Side-chain changes in an antibody Fv against DNA polymerase subunit beta

The target was DNA polymerase subunit beta from the TACK group: MLKEWRAWVSRIARVVGELVPSPEVYVIGSVVRGDYVGGNDVDILIVSKHVPEDLRGRGVVKALIEERANLPYYHPFEIHVLRPEEVEYYIRRAGSAVIRVK

The starting Fv, numbered sequentially along each chain: VH: QVQLVQSGAEVKKPGASVKVSCKASGYTFTRSGIHWVRQAPGQGLEWMGYINPNNGDTKYAQNFQDRVTMTRDTSISTAYMELSRLRSDDTAVYYCAREGYRVGPGFLDYWGQGTTVTVSS VL: DIVMSQSPSSLSASVGDRVTITCKSSQSLTQFFGGLHALAWYQQKPGKSPKLLIYWGFLRASGVPDRFSGSGSGTDFTLTISSLQPEDFATYYCQQSYSGITFGQGTKLEIK

Predicted starting complex, target first:
Amino acid sequence: MLKEWRAWVSRIARVVGELVPSPEVYVIGSVVRGDYVGGNDVDILIVSKHVPEDLRGRGVVKALIEERANLPYYHPFEIHVLRPEEVEYYIRRAGSAVIRVK
Amino acid sequence: QVQLVQSGAEVKKPGASVKVSCKASGYTFTRSGIHWVRQAPGQGLEWMGYINPNNGDTKYAQNFQDRVTMTRDTSISTAYMELSRLRSDDTAVYYCAREGYRVGPGFLDYWGQGTTVTVSS
Amino acid sequence: DIVMSQSPSSLSASVGDRVTITCKSSQSLTQFFGGLHALAWYQQKPGKSPKLLIYWGFLRASGVPDRFSGSGSGTDFTLTISSLQPEDFATYYCQQSYSGITFGQGTKLEIK
Repeated sequence: MLKEWRAWVSRIARVVGELVPSPEVYVIGSVVRGDYVGGNDVDILIVSKHVPEDLRGRGVVKALIEERANLPYYHPFEIHVLRPEEVEYYIRRAGSAVIRVK
Repeated sequence: QVQLVQSGAEVKKPGASVKVSCKASGYTFTRSGIHWVRQAPGQGLEWMGYINPNNGDTKYAQNFQDRVTMTRDTSISTAYMELSRLRSDDTAVYYCAREGYRVGPGFLDYWGQGTTVTVSS
Repeated sequence: DIVMSQSPSSLSASVGDRVTITCKSSQSLTQFFGGLHALAWYQQKPGKSPKLLIYWGFLRASGVPDRFSGSGSGTDFTLTISSLQPEDFATYYCQQSYSGITFGQGTKLEIK
């Protein structure tokens, strides 16, 4: 899955477009730098101003994305459903290891 | 591969109790809620309640609150519904149904085959 | 309890027809954000268990043909079958899961 992460991310982004209003999708971490050994997880940020503050709705949407994208039970993608104001924390920690996909 | 297999048909007299079993296979039993839904002859679907198989917590529909008990045995991946003080209008097909993994609370993606319970004198 | 009202109670149609079934809830089923509504549609054939068709108001369950679609918001919901097939003659139920679970009374779809 990690060597094919761009194809999986593209599929996830299509599913996100069906479920989340006005979404932005980012990929961050070592995979962006081509470092598959340094980190086994791919962090995917799903950002929308329509995401609620409470965590129940985010958990539902994360599970729906996984279901609709046909992700296996064990997979390397860490899906984060975020409000715009929460995204700077993740991007600041990633430095230059960020790609906007959607 | 997900399958819910229910116990066989029952004939009961008014005032008795019935206990229906629902054996799950093809998934991790403790990850999905088990709901019970009944259907009287020629009628629609009526939700009775659910059980969380992981911790045994239950919620019952108001109409059944004082007559229904839902339990489970995680060692054999089996849920149970017991209905007491049976009346003739409890004659129905009783279904167990799974709350779908990654689908959401209260959405029932797999159903057992149903158990016919007939209450007659 | 949230009351679920379906219409029509029965419907006759021919193979190839476009069919719509409506469901109204006594209160809003919007639960989180976007188009997510705590509403499902089930198909039941005689002598068989119900089968999940649509969940969260519009998402098709696994293995459900794309001729089935769910739409609506708030209190008003519609199940649409775009081109009726012989295997689609059944009874259809809507169901809310916003607070407890209640089903609509059902809509019987018959061959004309």

All structures and binding outcomes described here were predicted by computer, and none was measured.

The first round changed the starting design by VL F33Y, in CDR-L1, and the variant ranked far worse. The phenylalanine had rested against target H50, V51 and P52 in a loop and V61 in a helix. The tyrosine variant could not be placed reliably, so it is only an inference that this largely nonpolar patch had no good place for a hydroxyl. The start remained the template, the best design so far and the basis for the next change.

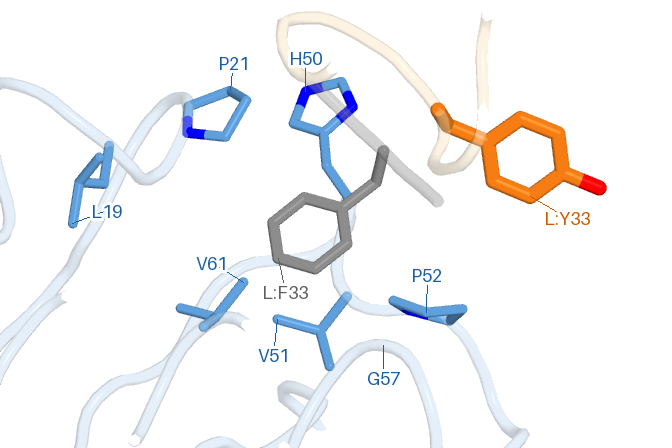
VL F33Y laid onto the earlier pose, with the old side chain gray, the new one orange and target residues, including H50, V51, P52 and V61, blue. The close-ups each come from a single predicted structure, whose polar contacts are dashed; a bond that most other predictions lack is treated as absent in the text.

VH R102H, in CDR-H3, underperformed the template in silico by a wide margin. The arginine had lain along target A63, E66 and E67, forming a salt bridge with E66 and a hydrogen bond to the backbone of target L71. No dependable pose emerged with histidine, which is shorter and mostly neutral and probably could not supply both polar links.

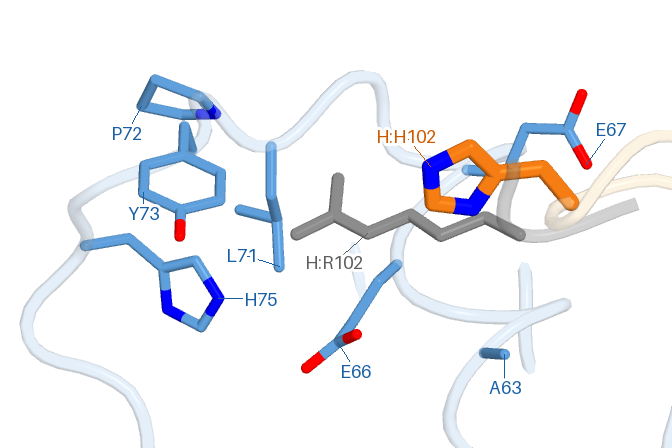
VH R102H beside target A63, E66, E67 and L71.

With VL F33T, the design ranked far worse, and its binding geometry was uncertain. Threonine is small, polar and branched near the backbone, so it presumably could not span the target surface from V51 to V61 as phenylalanine had.

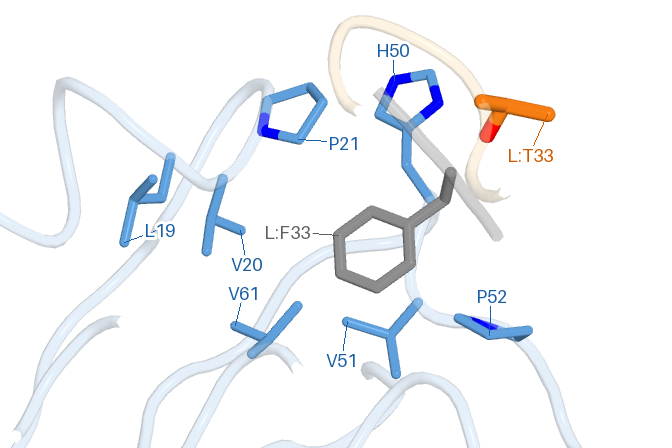
VL F33T superimposed on the earlier pose, near target H50, V51, P52 and V61.

Round four, VH R102G, also ranked far worse than the template. Glycine removed the side chain that had paired with target E66 and may have loosened the loop as well, although the prediction settled on no clear arrangement.

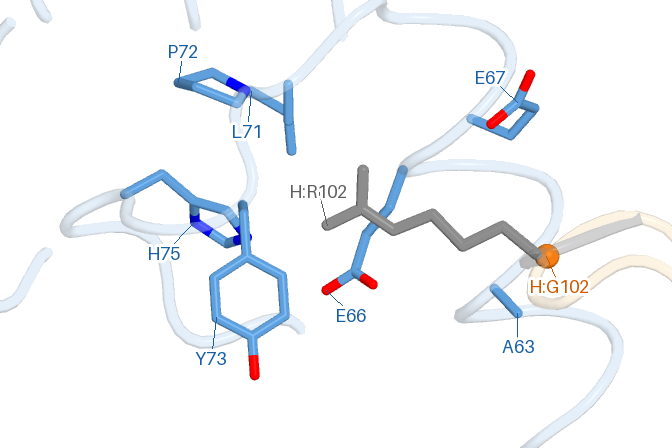
VH R102G with target A63, E66, E67 and L71.

VL F33L underperformed in silico, plainly but less severely than tyrosine or threonine. Leucine kept the nonpolar character that suited target V51 and V61, but its short, forked shape may have fitted them poorly. Its contacts could not be assigned with confidence.

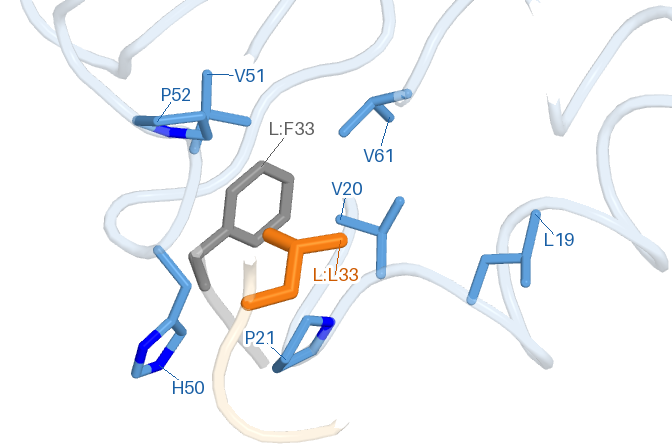
VL F33L among target V20, P21, V51, P52 and V61.

In CDR-L2, VL W56I ranked far worse. The tryptophan had covered V60 and L64, one turn apart on a target helix. No trustworthy pose was found for the variant, but isoleucine likely offered too little surface to replace the broad indole ring.

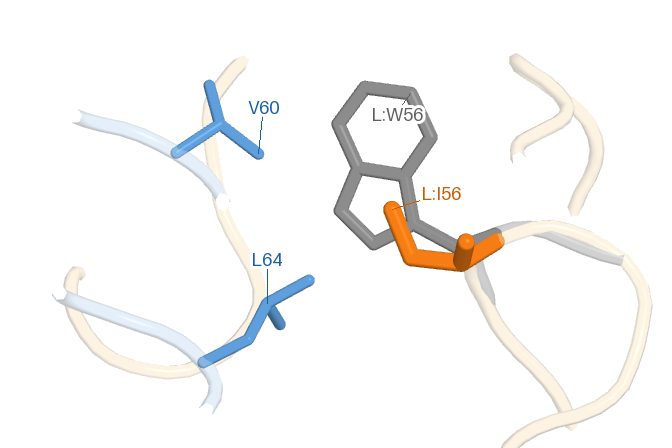
VL W56I overlaid on the earlier pose, facing target V60 and L64.

The seventh round tried VH R102K, which heavily underperformed in silico and left the start as the template. Lysine retained the positive charge, yet the complex was poorly defined. This suggested that charge alone was insufficient, and that engaging both target E66 and the L71 backbone called for arginine's reach and its flat array of hydrogen-bond donors.

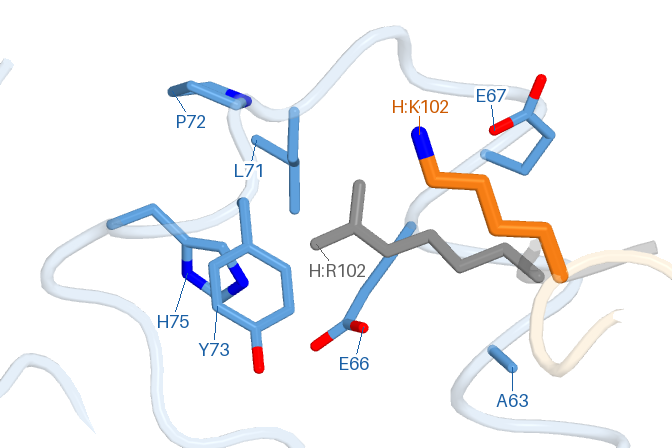
VH R102K near target E66, E67, L71 and Y73.

Round eight combined VL F32Y and VL G34P in CDR-L1, and the pair ranked far better, becoming the template. VL Y32 kept the old ring's contacts with target G57 and V60 but not R56. Where glycine had only grazed target P21, VL P34 sat against it. Elsewhere, VH V103 met target E67 and VL F33 reached target V20, while VL L36 lost touch with target L64. Proline may have added nonpolar surface and steadied the loop, but neither change was tested alone, so the gain belonged to the pair.

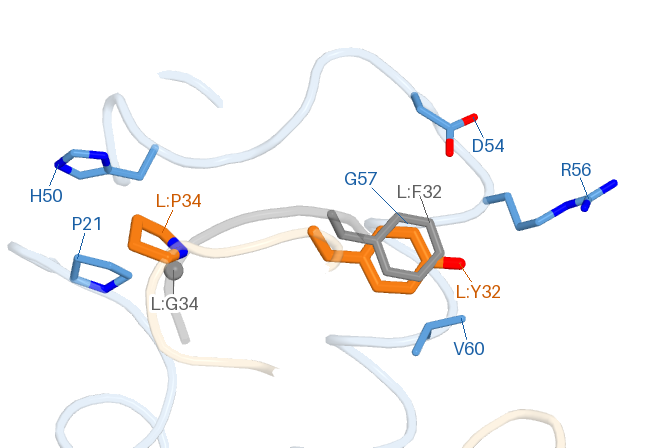
VL F32Y and G34P with target P21, R56, G57 and V60.

VL G35N, next along the same loop, outperformed this template in silico and was carried forward. Glycine had made no lasting contact, whereas asparagine formed a hydrogen bond to the backbone of target L19. The likely benefit was that a short amide found a polar partner in the main chain of an otherwise nonpolar residue.

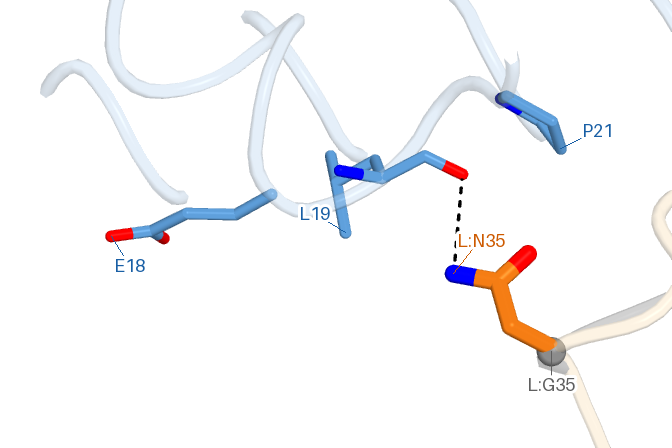
VL G35N beside target E18, L19 and P21.

The tenth round, VH V103M in CDR-H3, ranked better and gave the next template. Both valine and methionine leaned on target E67, so that contact alone did not explain the result. Hydrogen bonds appeared nearby, between the backbones of VH R102 and target L64 and between VL Y55 and target E67. The longer, more flexible side chain may have let its neighbors settle against the helix.

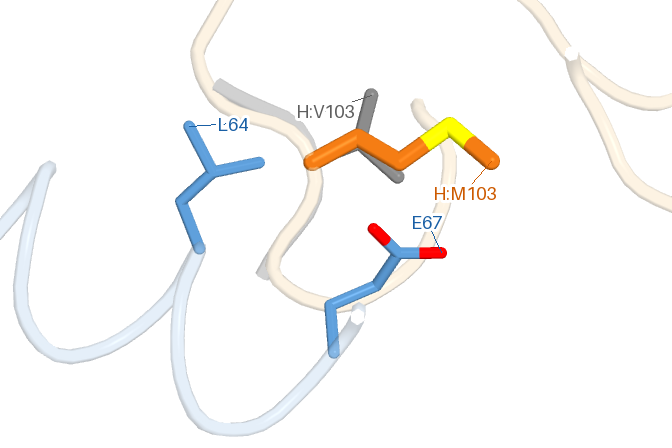
VH V103M with target L64 and E67.

Made together, VH R102Y and VL F33W ranked far worse. The tyrosine still touched target A63 and E67 but lacked arginine's salt bridge to E66 and its hydrogen bonds, which in this template reached the target backbone at L64, L71, P72 and Y73. VH R31 and Y101 also parted from target Y73, and VH M103 from target E67. The tryptophan kept phenylalanine's partners and added target V81 and G57, with a hydrogen bond to the latter's backbone. The losses around CDR-H3 seemed the likelier cause, although the tryptophan's own effect was not isolated.

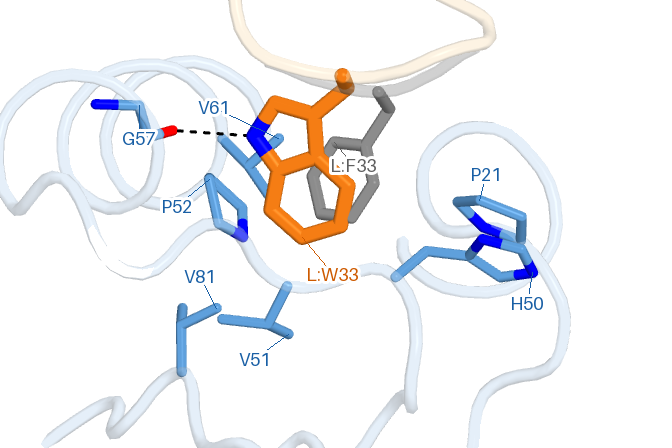
VL F33W among target P21, V51, G57, V61 and V81.

The framework change VL Y55S sharply underperformed the template in silico. Tyrosine had formed hydrogen bonds with target E67 and R68, while serine made no consistent contact. Target L64 lost its contact with VL L59 and its backbone bond to VH R102, and VH M103 left target E67. Apparently the hydroxyl was useful only when a long, rigid side chain carried it to the helix.

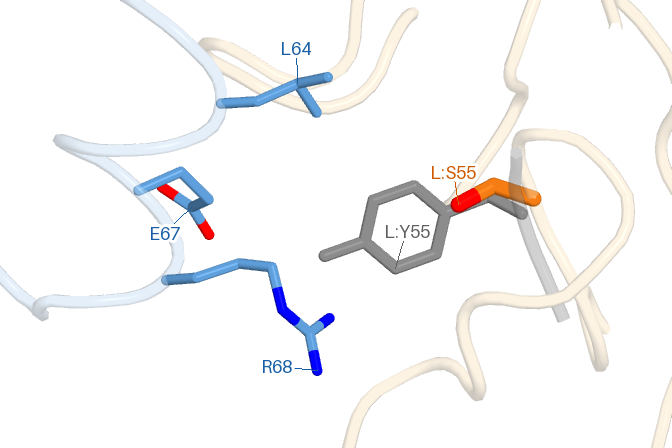
VL Y55S opposite target L64, E67 and R68.

In round thirteen, VH R102F ranked far worse. Like tyrosine, the ring lay against target A63 and E67 without reproducing arginine's salt bridge or hydrogen bonds. VH Y101, VH M103 and VL L59 also lost their respective contacts with target Y73, E67 and L64. Replacing the arginine with a ring was thus enough for a large drop, probably because this acidic site needed a polar partner.

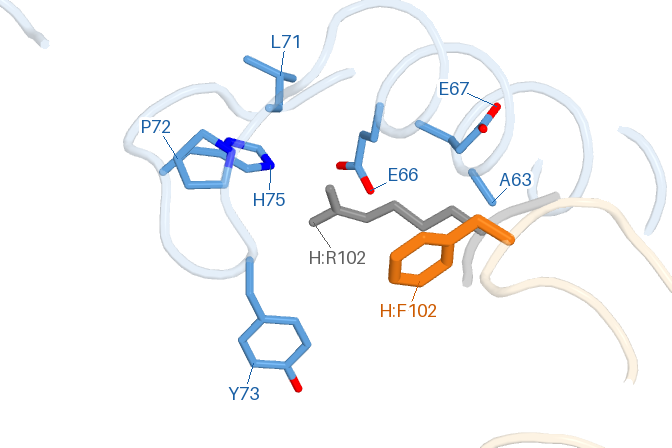
VH R102F beside target A63, E66, E67 and Y73.

The pairing of VL F33G with VL N35L greatly underperformed in silico. Phenylalanine had contacted target V20, P21, H50, V51, P52 and V61, whereas glycine merely brushed target P52 and E53. Leucine rested on target P21 but gave up the hydrogen bond to the L19 backbone. VL Y32 gained target P52, D54 and R56, while CDR-H3 lost contacts with target L64, E67 and Y73. Both the uncovered nonpolar patch and the missing bond could have contributed.

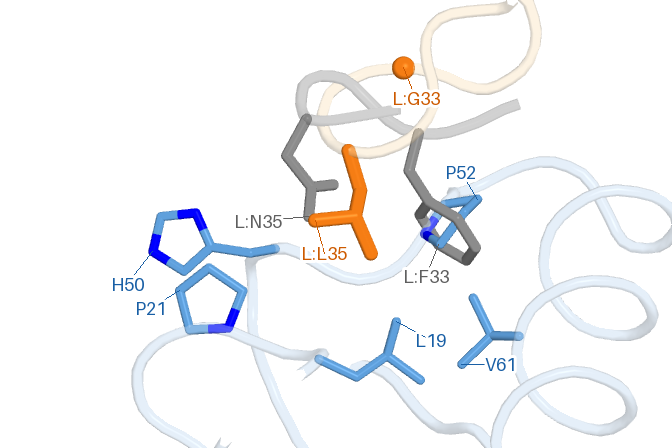
VL F33G and N35L near target L19, P21, P52 and V61, with the old binder laid onto the new pose.

VL F33M outperformed the template in silico and was kept. Methionine held on to target V20, P21, V51 and V61 and released H50 and P52, which were taken up by VL P34 and VL Y32, respectively. VL N35 gained contact with target P21, though the backbone bond between VH R102 and target L64 disappeared. An unbranched, pliable side chain may have followed the nonpolar surface more closely than the ring while leaving room for its neighbors. Leucine had been tried on an earlier template, so the two were not directly compared.

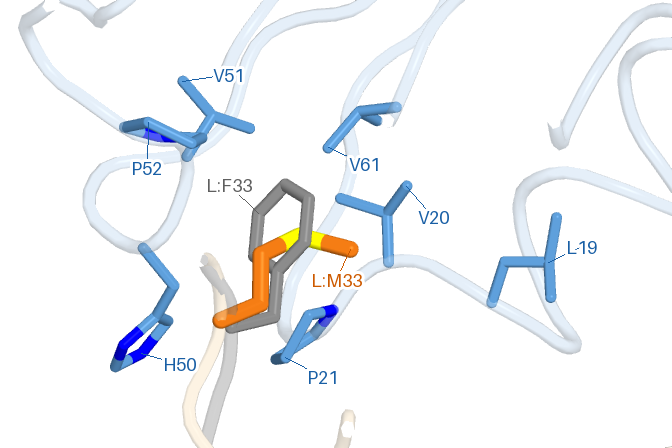
VL F33M among target V20, P21, V51 and V61.

The best design overall carried VH V103M with VL F32Y, F33M, G34P and G35N. It ranked far better than the start, and its interface was predicted with confidence.

Its sequence was: VH: QVQLVQSGAEVKKPGASVKVSCKASGYTFTRSGIHWVRQAPGQGLEWMGYINPNNGDTKYAQNFQDRVTMTRDTSISTAYMELSRLRSDDTAVYYCAREGYRMGPGFLDYWGQGTTVTVSS VL: DIVMSQSPSSLSASVGDRVTITCKSSQSLTQYMPNLHALAWYQQKPGKSPKLLIYWGFLRASGVPDRFSGSGSGTDFTLTISSLQPEDFATYYCQQSYSGITFGQGTKLEIK

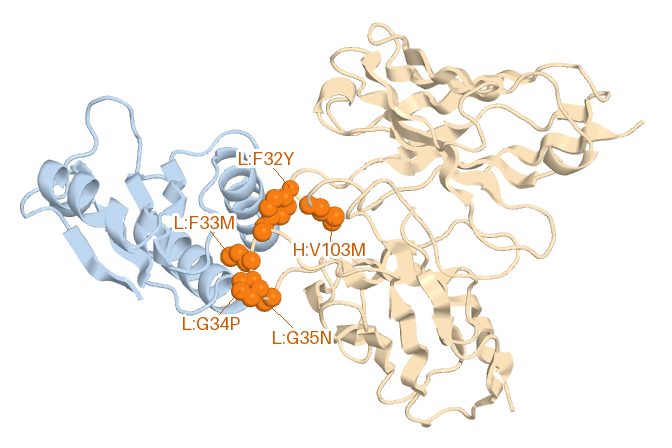
The whole final complex, with the target pale blue, the binder pale orange and side chains that differ from the start as orange spheres.

Taken together, the predictions favored arginine at VH 102, paired with target E66 and bonded to the backbone of target L71 and P72. Histidine, glycine, lysine and phenylalanine were all costly there, as was a double change that included tyrosine. Along the same target helix, they favored tryptophan at VL 56 over V60 and L64, tyrosine at VL 55 reaching E67 and R68, and methionine at VH 103 against E67. VH R31 and Y101 on target Y73, and VL L36, L59 and R60 around target L64 and R68, completed the modelled interface but were never varied.

In CDR-L1, the predictions favored a sizeable nonpolar side chain at VL 33 for target V20, P21, V51 and V61, with methionine ahead of phenylalanine. Around it they preferred VL Y32 and P34 as a pair, and asparagine at VL 35 for the backbone of target L19. They argued against small, hydroxyl-bearing or branched residues at VL 33, against shrinking the aromatics at VL 55 and 56, and against trading arginine's polar network for charge or bulk alone.